# Designing an antibody Fv against a universal stress protein

Our target is a universal stress protein from Planctomycetota.

Target sequence: MNWFAKKKVLVPVDFSEESFTAVDSALALVENASDLTIVYVLQDLSPMEPGELWQTVDSESRIKHAIKALRERLSDARYREVQMDVVIGDPGHEIAAVAEREGCDLIVLPSHGRTGIKRMLIGSVAERVVRLAHCPVLVLRS

Starting Fv, with heavy (HC) and light (LC) chains each numbered sequentially: VH: EVQLQQSGPELVKPGASVKMSCKASGYISSSYYMHWVKQKPGQGLEWIGYINTVKGETKYNEKFKGKATLTSDKSSSTAYMELSSLTSEDSAVYYCARDDVLGYWGQGTLVTVSA VL: DIVMTQSPATLSVTPGDRVSLSCRASQSLDISLHWYRQKSHESPRLLIKYDEIRQSGIPSRFSGSGSGSDFTLSINSVEPEDVGVYYCQNDLNQPSTFGSGTKLEIK

Predicted starting complex, target first:
């Protein structure tokens, strides 16, 4: 098995096309789909943050909606064995923490997420994950 | 990682009150909720209620209203539960547990009510 | 209150067995069913959350399935350290309620 064959891979998603393209790329790296974990990190809600819908303030409701959305988006048979989790918190910290707890040997993420700025080479979440991760991080460019 | 350290065991007389603590350390979850769970010896688990450790809002299982009082001190990252008018039915281990689901548990506080 | 009924009450198994633990709710749940294991003299430990999501750090031999009012925790190859009492919990409405537990023993 070569140096690039990974046993446990984590892919953070934010419902951007880039993040789901990263999921598909990571599927090519693992021997089994069950060795791939997808994590969606919900931003911590603050009364000071503008634009949040009041009816989504309850954290349990937000997690349940996210789980339903992930099940729908990943309904194709190729994803059947892929593991998933939804957590609330700081994306950089939570992604690194999940990777460590799961014993992941690779994190795969796009260079930019939902709010990516085209002039930047690496988004703020990706930069923070690279700094915090205990394992290699593969940043995909589009 | 969150760690929850609960106060030590209590031996108390019927009719008294007891106040126990649960101190959170490590990474503090943005979930804000500290739950409390009762387990009588050799029996199952019973949800008491929760406190939002930021806003101070509480919710109680109706069975425990008037029996349990939940408070918190944000500056020390400590949640408290006080049990009043103790009877032998209150003899149990009391757990604190944290997050939206109960992913992190304290070690439990044994309360023994003995005449 | 939602009543959680677990069966069997006790399950005696040999290491390597595949086992299934049943949990039934008195009304339909929607992504609100969680599973815990409690070893002797220890705090409960979350295994499966939101019906089927394995908690980070839990071995892959544990899986959750089911929907509506009927749920199953599966262990595809029981290990000696899996001895303990397994509880299901609902948090759809308040109060949150637990099942009475299934005790898993090694023969």
């Amino acid at each position: 098995m070569n140096w690039f064959a990974k046993k446990k891979v984590l892919v953070p998603v934010d419902f951007s096309e880039e993040s789901f393209t990263a999921v598909d790329s990571a599927l090519a790296l693992v021997e089994n789909a069950s060795d791939l974990t997808i994590v969606y990190v919900l931003q911590d809600l603050s009364p000071m943050e503008p634009g949040e819908l009041w009816q989504t303030v309850d954290s349990e409701s937000r997690i349940k909606h996210a789980i339903k959305a992930l099940r729908e988006r990943l309904s194709d048979a190729r994803y059947r064995e892929v593991q998933m989790d939804v957590v609330i918190g700081d994306p950089g910290h939570e992604i690194a923490a999940v990777a460590e707890r799961e014993g992941c040997d690779l994190i795969v993420l796009p260079s930019h997420g939902r709010t990516g700025i085209k002039r930047m080479l690496i988004g703020s979440v990706a930069e923070r994950v690279v700094r915090l991760a205990h394992c290699p991080v593969l940043v995909l460019r589009s | 990682e969150v760690q929850l350290q609960q106060s030590g065991p209590e031996l108390v007389k019927p009719g008294a009150s007891v106040k126990m603590s649960c101190k959170a350390s490590g990474y503090i979850s943005s979930s804000y909720y500290m739950h409390w769970v009762k387990q009588k010896p050799g029996q199952g688990l019973e949800w008491i209620g929760y406190i939002n450790t930021v806003k101070g809002e509480t919710k109680y299982n109706e069975k425990f209203k008037g029996k349990a009082t939940l408070t918190s001190d944000k500056s020390s990252s400590t949640a408290y539960m006080e049990l009043s008018s103790l009877t032998s039915e209150d003899s149990a281990v009391y757990y604190c547990a944290r997050d939206d689901v109960l992913g992190y548990w304290g070690q439990g506080t044994l309360v023994t009510v003995s005449a | 209150d939602i009543v959680m009924t677990q069966s069997p009450a006790t399950l005696s198994v040999t290491p390597g067995d595949r086992v299934s633990l049943s949990c039934r709710a008195s009304q339909s749940l929607d992504i609100s069913l969680h599973w815990y294991r409690q070893k002797s003299h220890e705090s409960p430990r979350l295994l499966i959350k939101y019906d089927e999501i394995r908690q980070s750090g839990i071995p892959s031999r544990f899986s959750g399935s089911g929907s509506g009012s009927d749920f199953t925790l599966s262990i595809n190859s029981v290990e000696p350290e899996d001895v303990g009492v397994y509880y299901c919990q609902n948090d759809l409405n308040q109060p949150s309620t637990f099942g009475s537990g299934t005790k898993l023993e090694i023969k």

All the structures and outcomes here are computed predictions, not measurements, and real binding may differ.

## The heavy-chain edge and LC CDR2

Let's begin with HC S30Y, in CDR1, where the serine rests against target D44. By the model, this design is about as likely to bind as the start. The tyrosine lies against target I88 instead, and HC Y27 loses its hydrogen bond to target E94, so gain and loss may cancel. The start remains our parent, the best design so far.

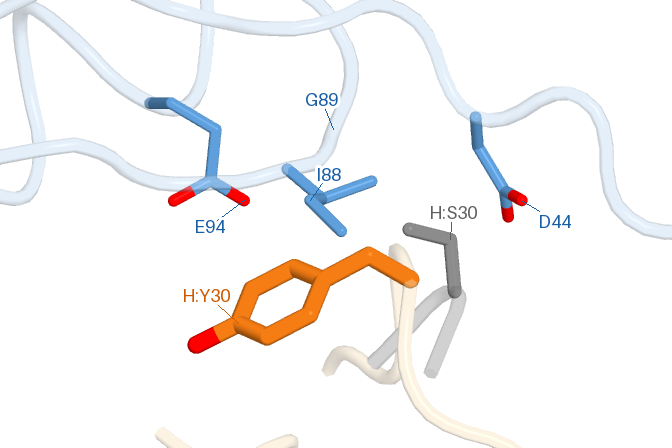
HC S30Y near target D44, I88 and E94, with the old side chain gray, the new one orange and target residues blue. Throughout, dashed lines are the polar contacts of just the one model drawn; the text counts only contacts that most of the models share.

Next is HC Y27T + LC Y50M. The HC tyrosine touches target H93 and E94, while the LC tyrosine covers I63, K64 and I67 on a target helix. We get a design expected to be a much weaker binder. The model cannot place it reliably, so we have no new contacts to read. Losing either ring could be responsible.

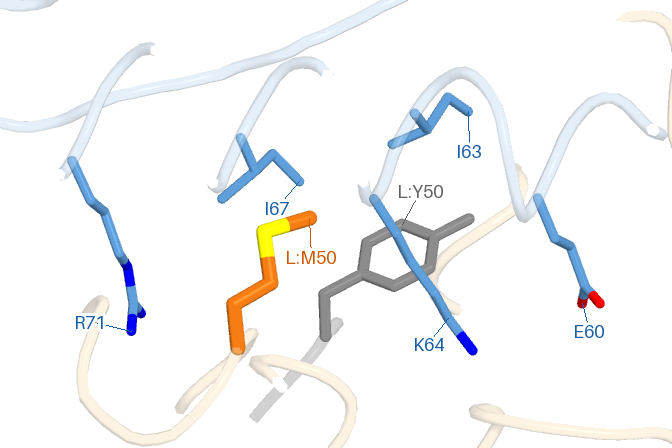
LC Y50M beside target I63, K64 and I67.

What about LC S56K? This CDR2 serine hydrogen-bonds to target R101 and E102. The model makes binding less likely. The lysine still touches R101, but both bonds disappear and the Fv shifts, gaining salt bridges elsewhere while losing HC contacts. A long, positive side chain probably suits this spot beside an arginine less well than a small hydroxyl.

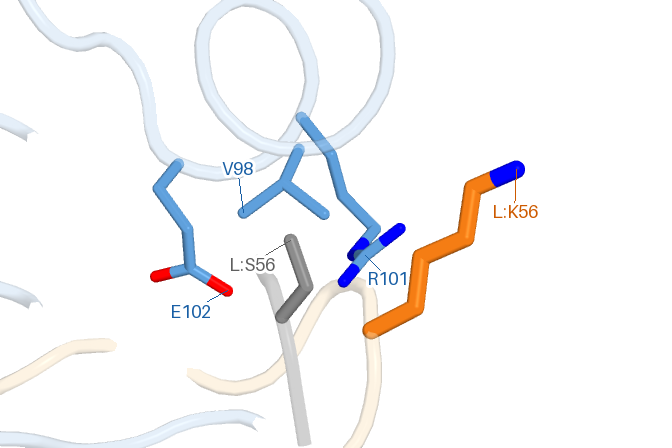
LC S56K with target V98, R101 and E102.

## LC CDR1 and the interface margins

Now take LC I31Y. The isoleucine, in CDR1, nestles against target K64, I67 and K68. With tyrosine there, the prediction is a far weaker binder. No dependable complex emerges, but we can suspect that the ring is too bulky for the space between those side chains.

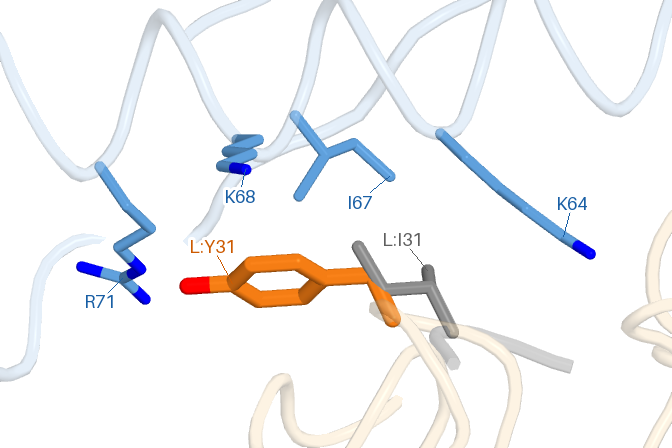
LC I31Y among target K64, I67 and K68.

HC Y27T + LC R54K replaces the tyrosine on target H93 and E94, along with a CDR2 arginine that hydrogen-bonds to target Q83. Predicted binding is essentially unchanged, and we keep the parent. The Fv shifts, the threonine finds no steady partner, and the lysine only grazes Q83. Since HC Y27T is tolerated here, LC Y50M becomes the likelier cause of the earlier drop.

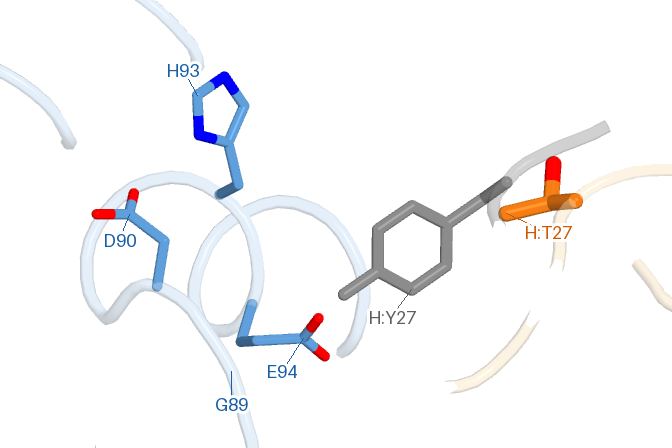
HC Y27T near target D90, H93 and E94.

Back in CDR1, consider LC D30Q + LC S32T. The aspartate forms a salt bridge with target K68, and the serine hydrogen-bonds to target K64. This design is far less likely to bind, by the model, and its placement is uncertain. Glutamine removes a charge and threonine adds a methyl group; either might disturb the hold on those lysines.

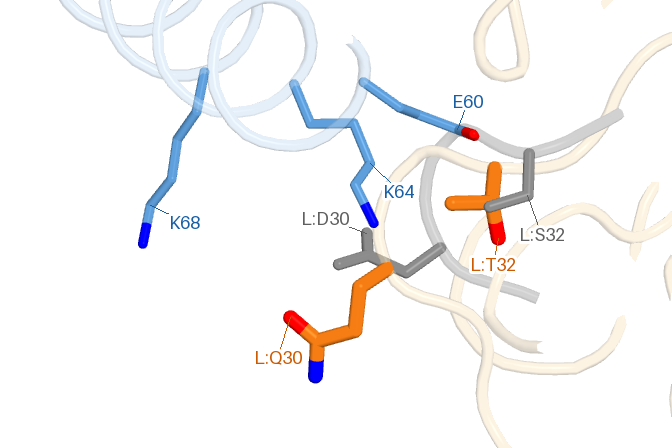
LC D30Q + LC S32T with target E60, K64 and K68.

LC S32N changes only the serine that bonds to target K64. It is expected to be a much weaker binder, again without a trustworthy structure. Asparagine and threonine can both form hydrogen bonds, so my reading is that serine's small size matters too.

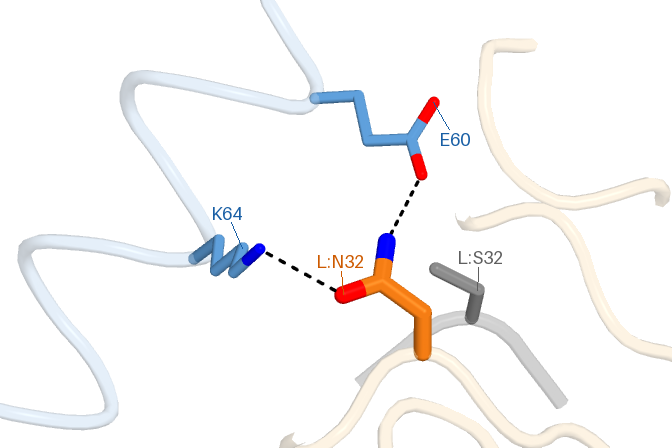
LC S32N beside target E60 and K64.

## The target helix from E60 to K68

We move to both CDR3 loops with HC D100S + LC D91N. The HC aspartate lies against target I63, and the LC aspartate sits near the similarly charged target E60. The design is expected to be a stronger binder and becomes the parent. HC S100 brushes target S59 and E60, while LC N91 hydrogen-bonds to E60. So does LC Y50, which loses its packing on target K64. Relief of charge repulsion is a plausible reason, though we cannot divide the credit between the mutations.

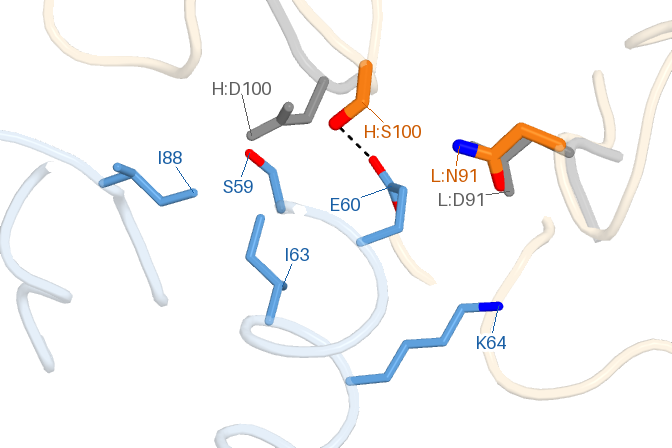
HC D100S + LC D91N around target S59, E60 and I63.

On this parent comes LC S32P + LC N91T, replacing hydrogen-bond partners of target K64 and E60, respectively. Binding is much less likely, by the model. Both new residues touch E60, and the threonine bonds to it, but the Fv shifts. Other LC residues pick up K64, while LC I31 leaves target K68 and LC Y50 loses its E60 bond. Proline, rigid and without a hydroxyl, may reshape CDR1, although it is not tested alone.

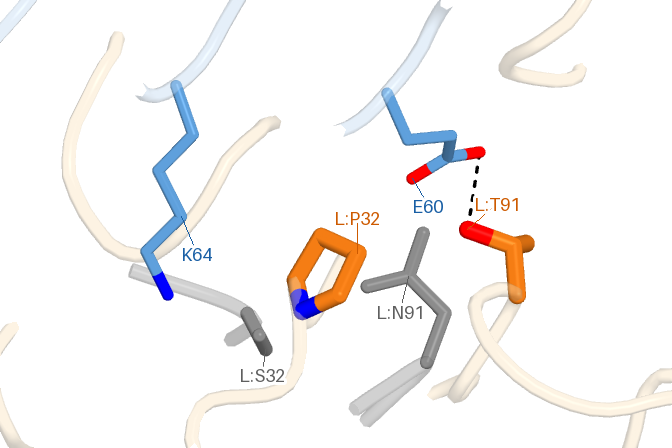
LC S32P + LC N91T with target E60 and K64.

Then we have LC I31L, at the isoleucine touching target K64, I67 and K68. The model finds this design more likely to bind, and we carry it forward as the parent. Leucine touches the same residues, and LC Y50 regains its packing on K64. Moving the side-chain branch outward may improve the fit without the bulk that tyrosine brings.

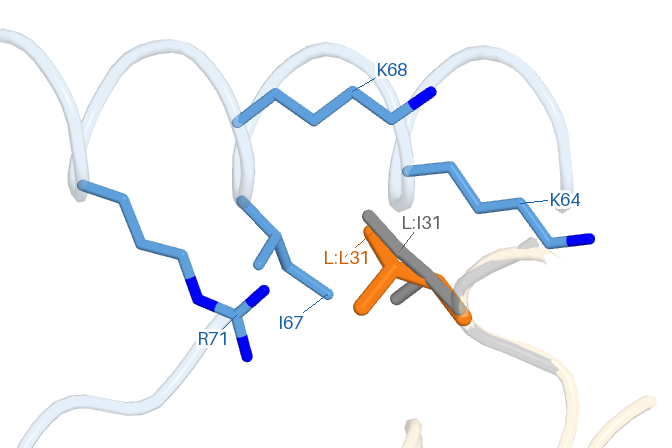
LC I31L among target K64, I67 and K68.

## The target's strand and neighboring loops

Consider LC K49Y + LC I53Y. The framework lysine forms a salt bridge with target D85, and the CDR2 isoleucine sits against target I67, M84 and D85. A far weaker binder is expected. The model settles on no convincing arrangement; the lost charge pair, crowding by the rings, or both could explain it.

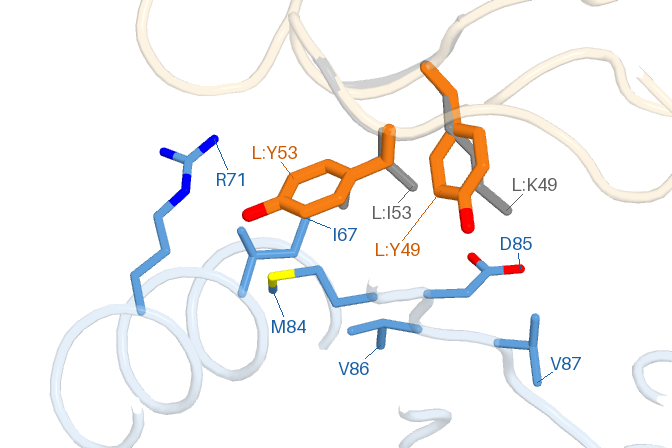
LC K49Y + LC I53Y, laid onto the parent's pose, near target I67, M84 and D85.

In HC Y33G + HC N52D, the original CDR1 tyrosine just skims target D58, and the CDR2 asparagine has no consistent partner. The modelled chance of binding stays about level, so the parent stands. Neither new residue holds a target contact, suggesting that these positions contribute little. HC S29 and HC S31 gain hydrogen bonds to target D44, with no evident net benefit.

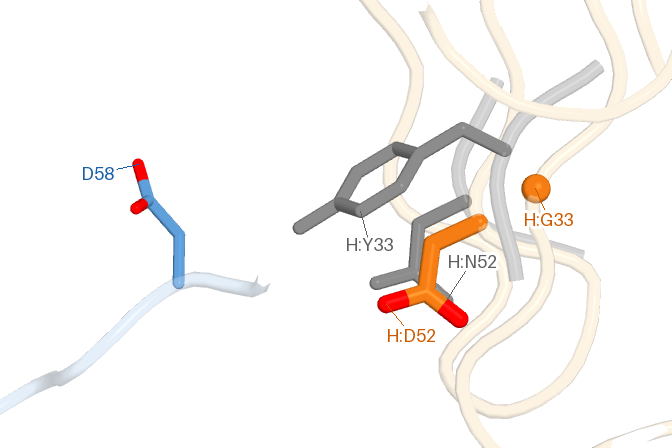
HC Y33G + HC N52D with target D58.

Now HC Y32N + LC N91S. In the current parent, the tyrosine hydrogen-bonds to target D44, and the asparagine only lightly touches target E60. We expect a binder of similar strength, and neither mutation is kept. HC N32 lets go of the target while LC S91 bonds to E60, perhaps an even trade.

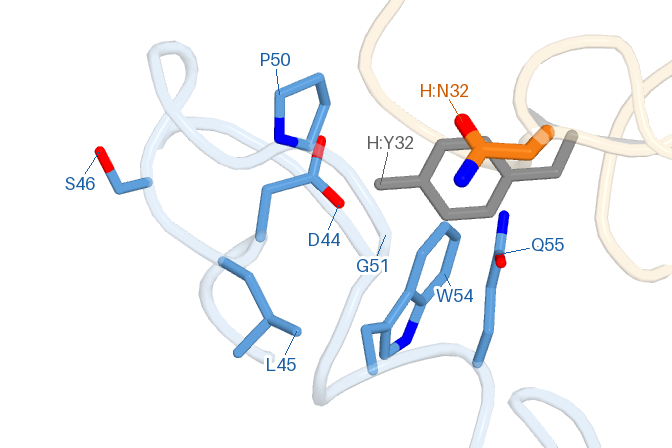
HC Y32N beside target D44, S46 and Q55.

## Light-chain contacts with the target helices

LC R54G removes an arginine that, in this parent, forms a salt bridge with target E102. The design is less likely to bind, by the model. Glycine makes no lasting contact, and the backbone of LC G57 also loses its bond to E102. Lysine is tolerated here in an earlier pair, so positive charge, or simply a less flexible loop, may matter.

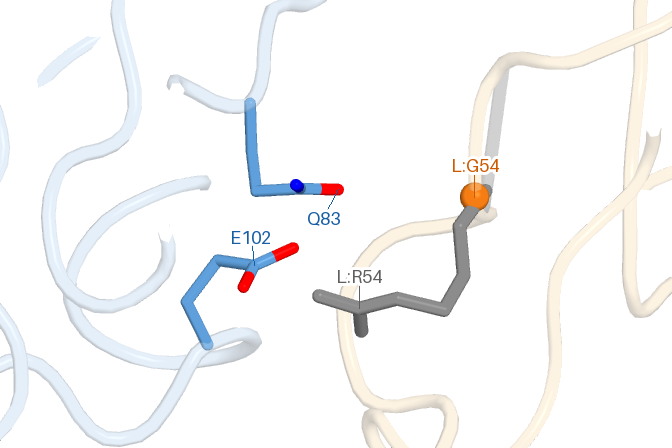
LC R54G with target Q83 and E102.

LC L31D replaces the leucine lying on target K64, I67 and K68. The result is expected to be a much weaker binder, with no reliable bound structure. You might think an acid would suit those lysines, but this position probably needs to cover their hydrocarbon stems and I67, which a short, charged side chain does poorly.

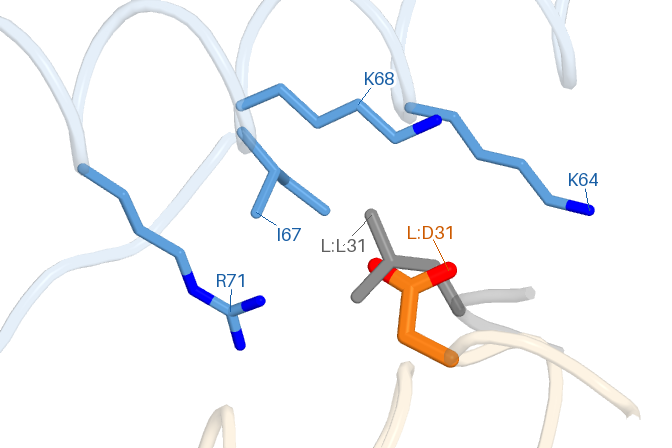
LC L31D, laid onto the parent's pose, among target K64, I67 and K68.

## The whole interface

Our best design carries HC D100S + LC D91N + LC I31L and is expected to be a much stronger binder than the start, with a confidently modelled interface.

Final sequence: VH: EVQLQQSGPELVKPGASVKMSCKASGYISSSYYMHWVKQKPGQGLEWIGYINTVKGETKYNEKFKGKATLTSDKSSSTAYMELSSLTSEDSAVYYCARDSVLGYWGQGTLVTVSA VL: DIVMTQSPATLSVTPGDRVSLSCRASQSLDLSLHWYRQKSHESPRLLIKYDEIRQSGIPSRFSGSGSGSDFTLSINSVEPEDVGVYYCQNNLNQPSTFGSGTKLEIK

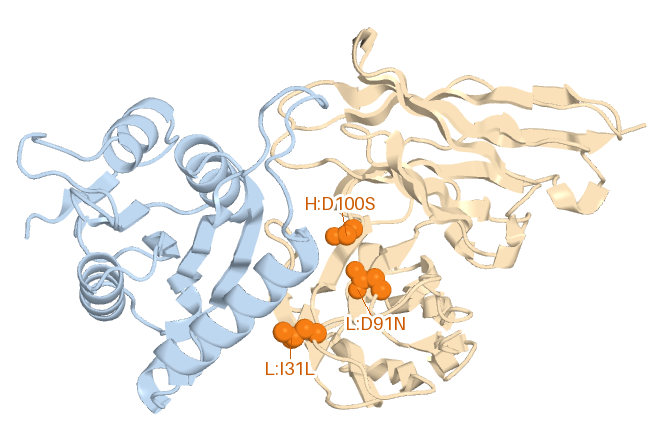
The final complex, with the target pale blue, the binder pale orange and side chains that differ from the start as orange spheres.

So what does this target want? The predictions favor a light chain fitted closely to the target helix from E60 to R71. That means an aliphatic side chain at LC 31, preferably leucine, a small serine at LC 32, and probably tyrosine at LC 50. Near target E60, they favor neutral polar residues at HC 100 and LC 91 over a pair of acids.

Around that core, the favored design pairs LC D30, K49, E52 and R54 with target K68, D85, R71 and E102, respectively, though only R54 is tested alone. It also keeps LC I53 against the target's strand and a small hydrogen-bonding serine at LC 56. HC CDR1 appears more forgiving. What the predictions tell us to avoid is a bulky ring or an acid at LC 31, larger residues at LC 32, tyrosines at LC 49 and 53 together, glycine at LC 54, and lysine at LC 56.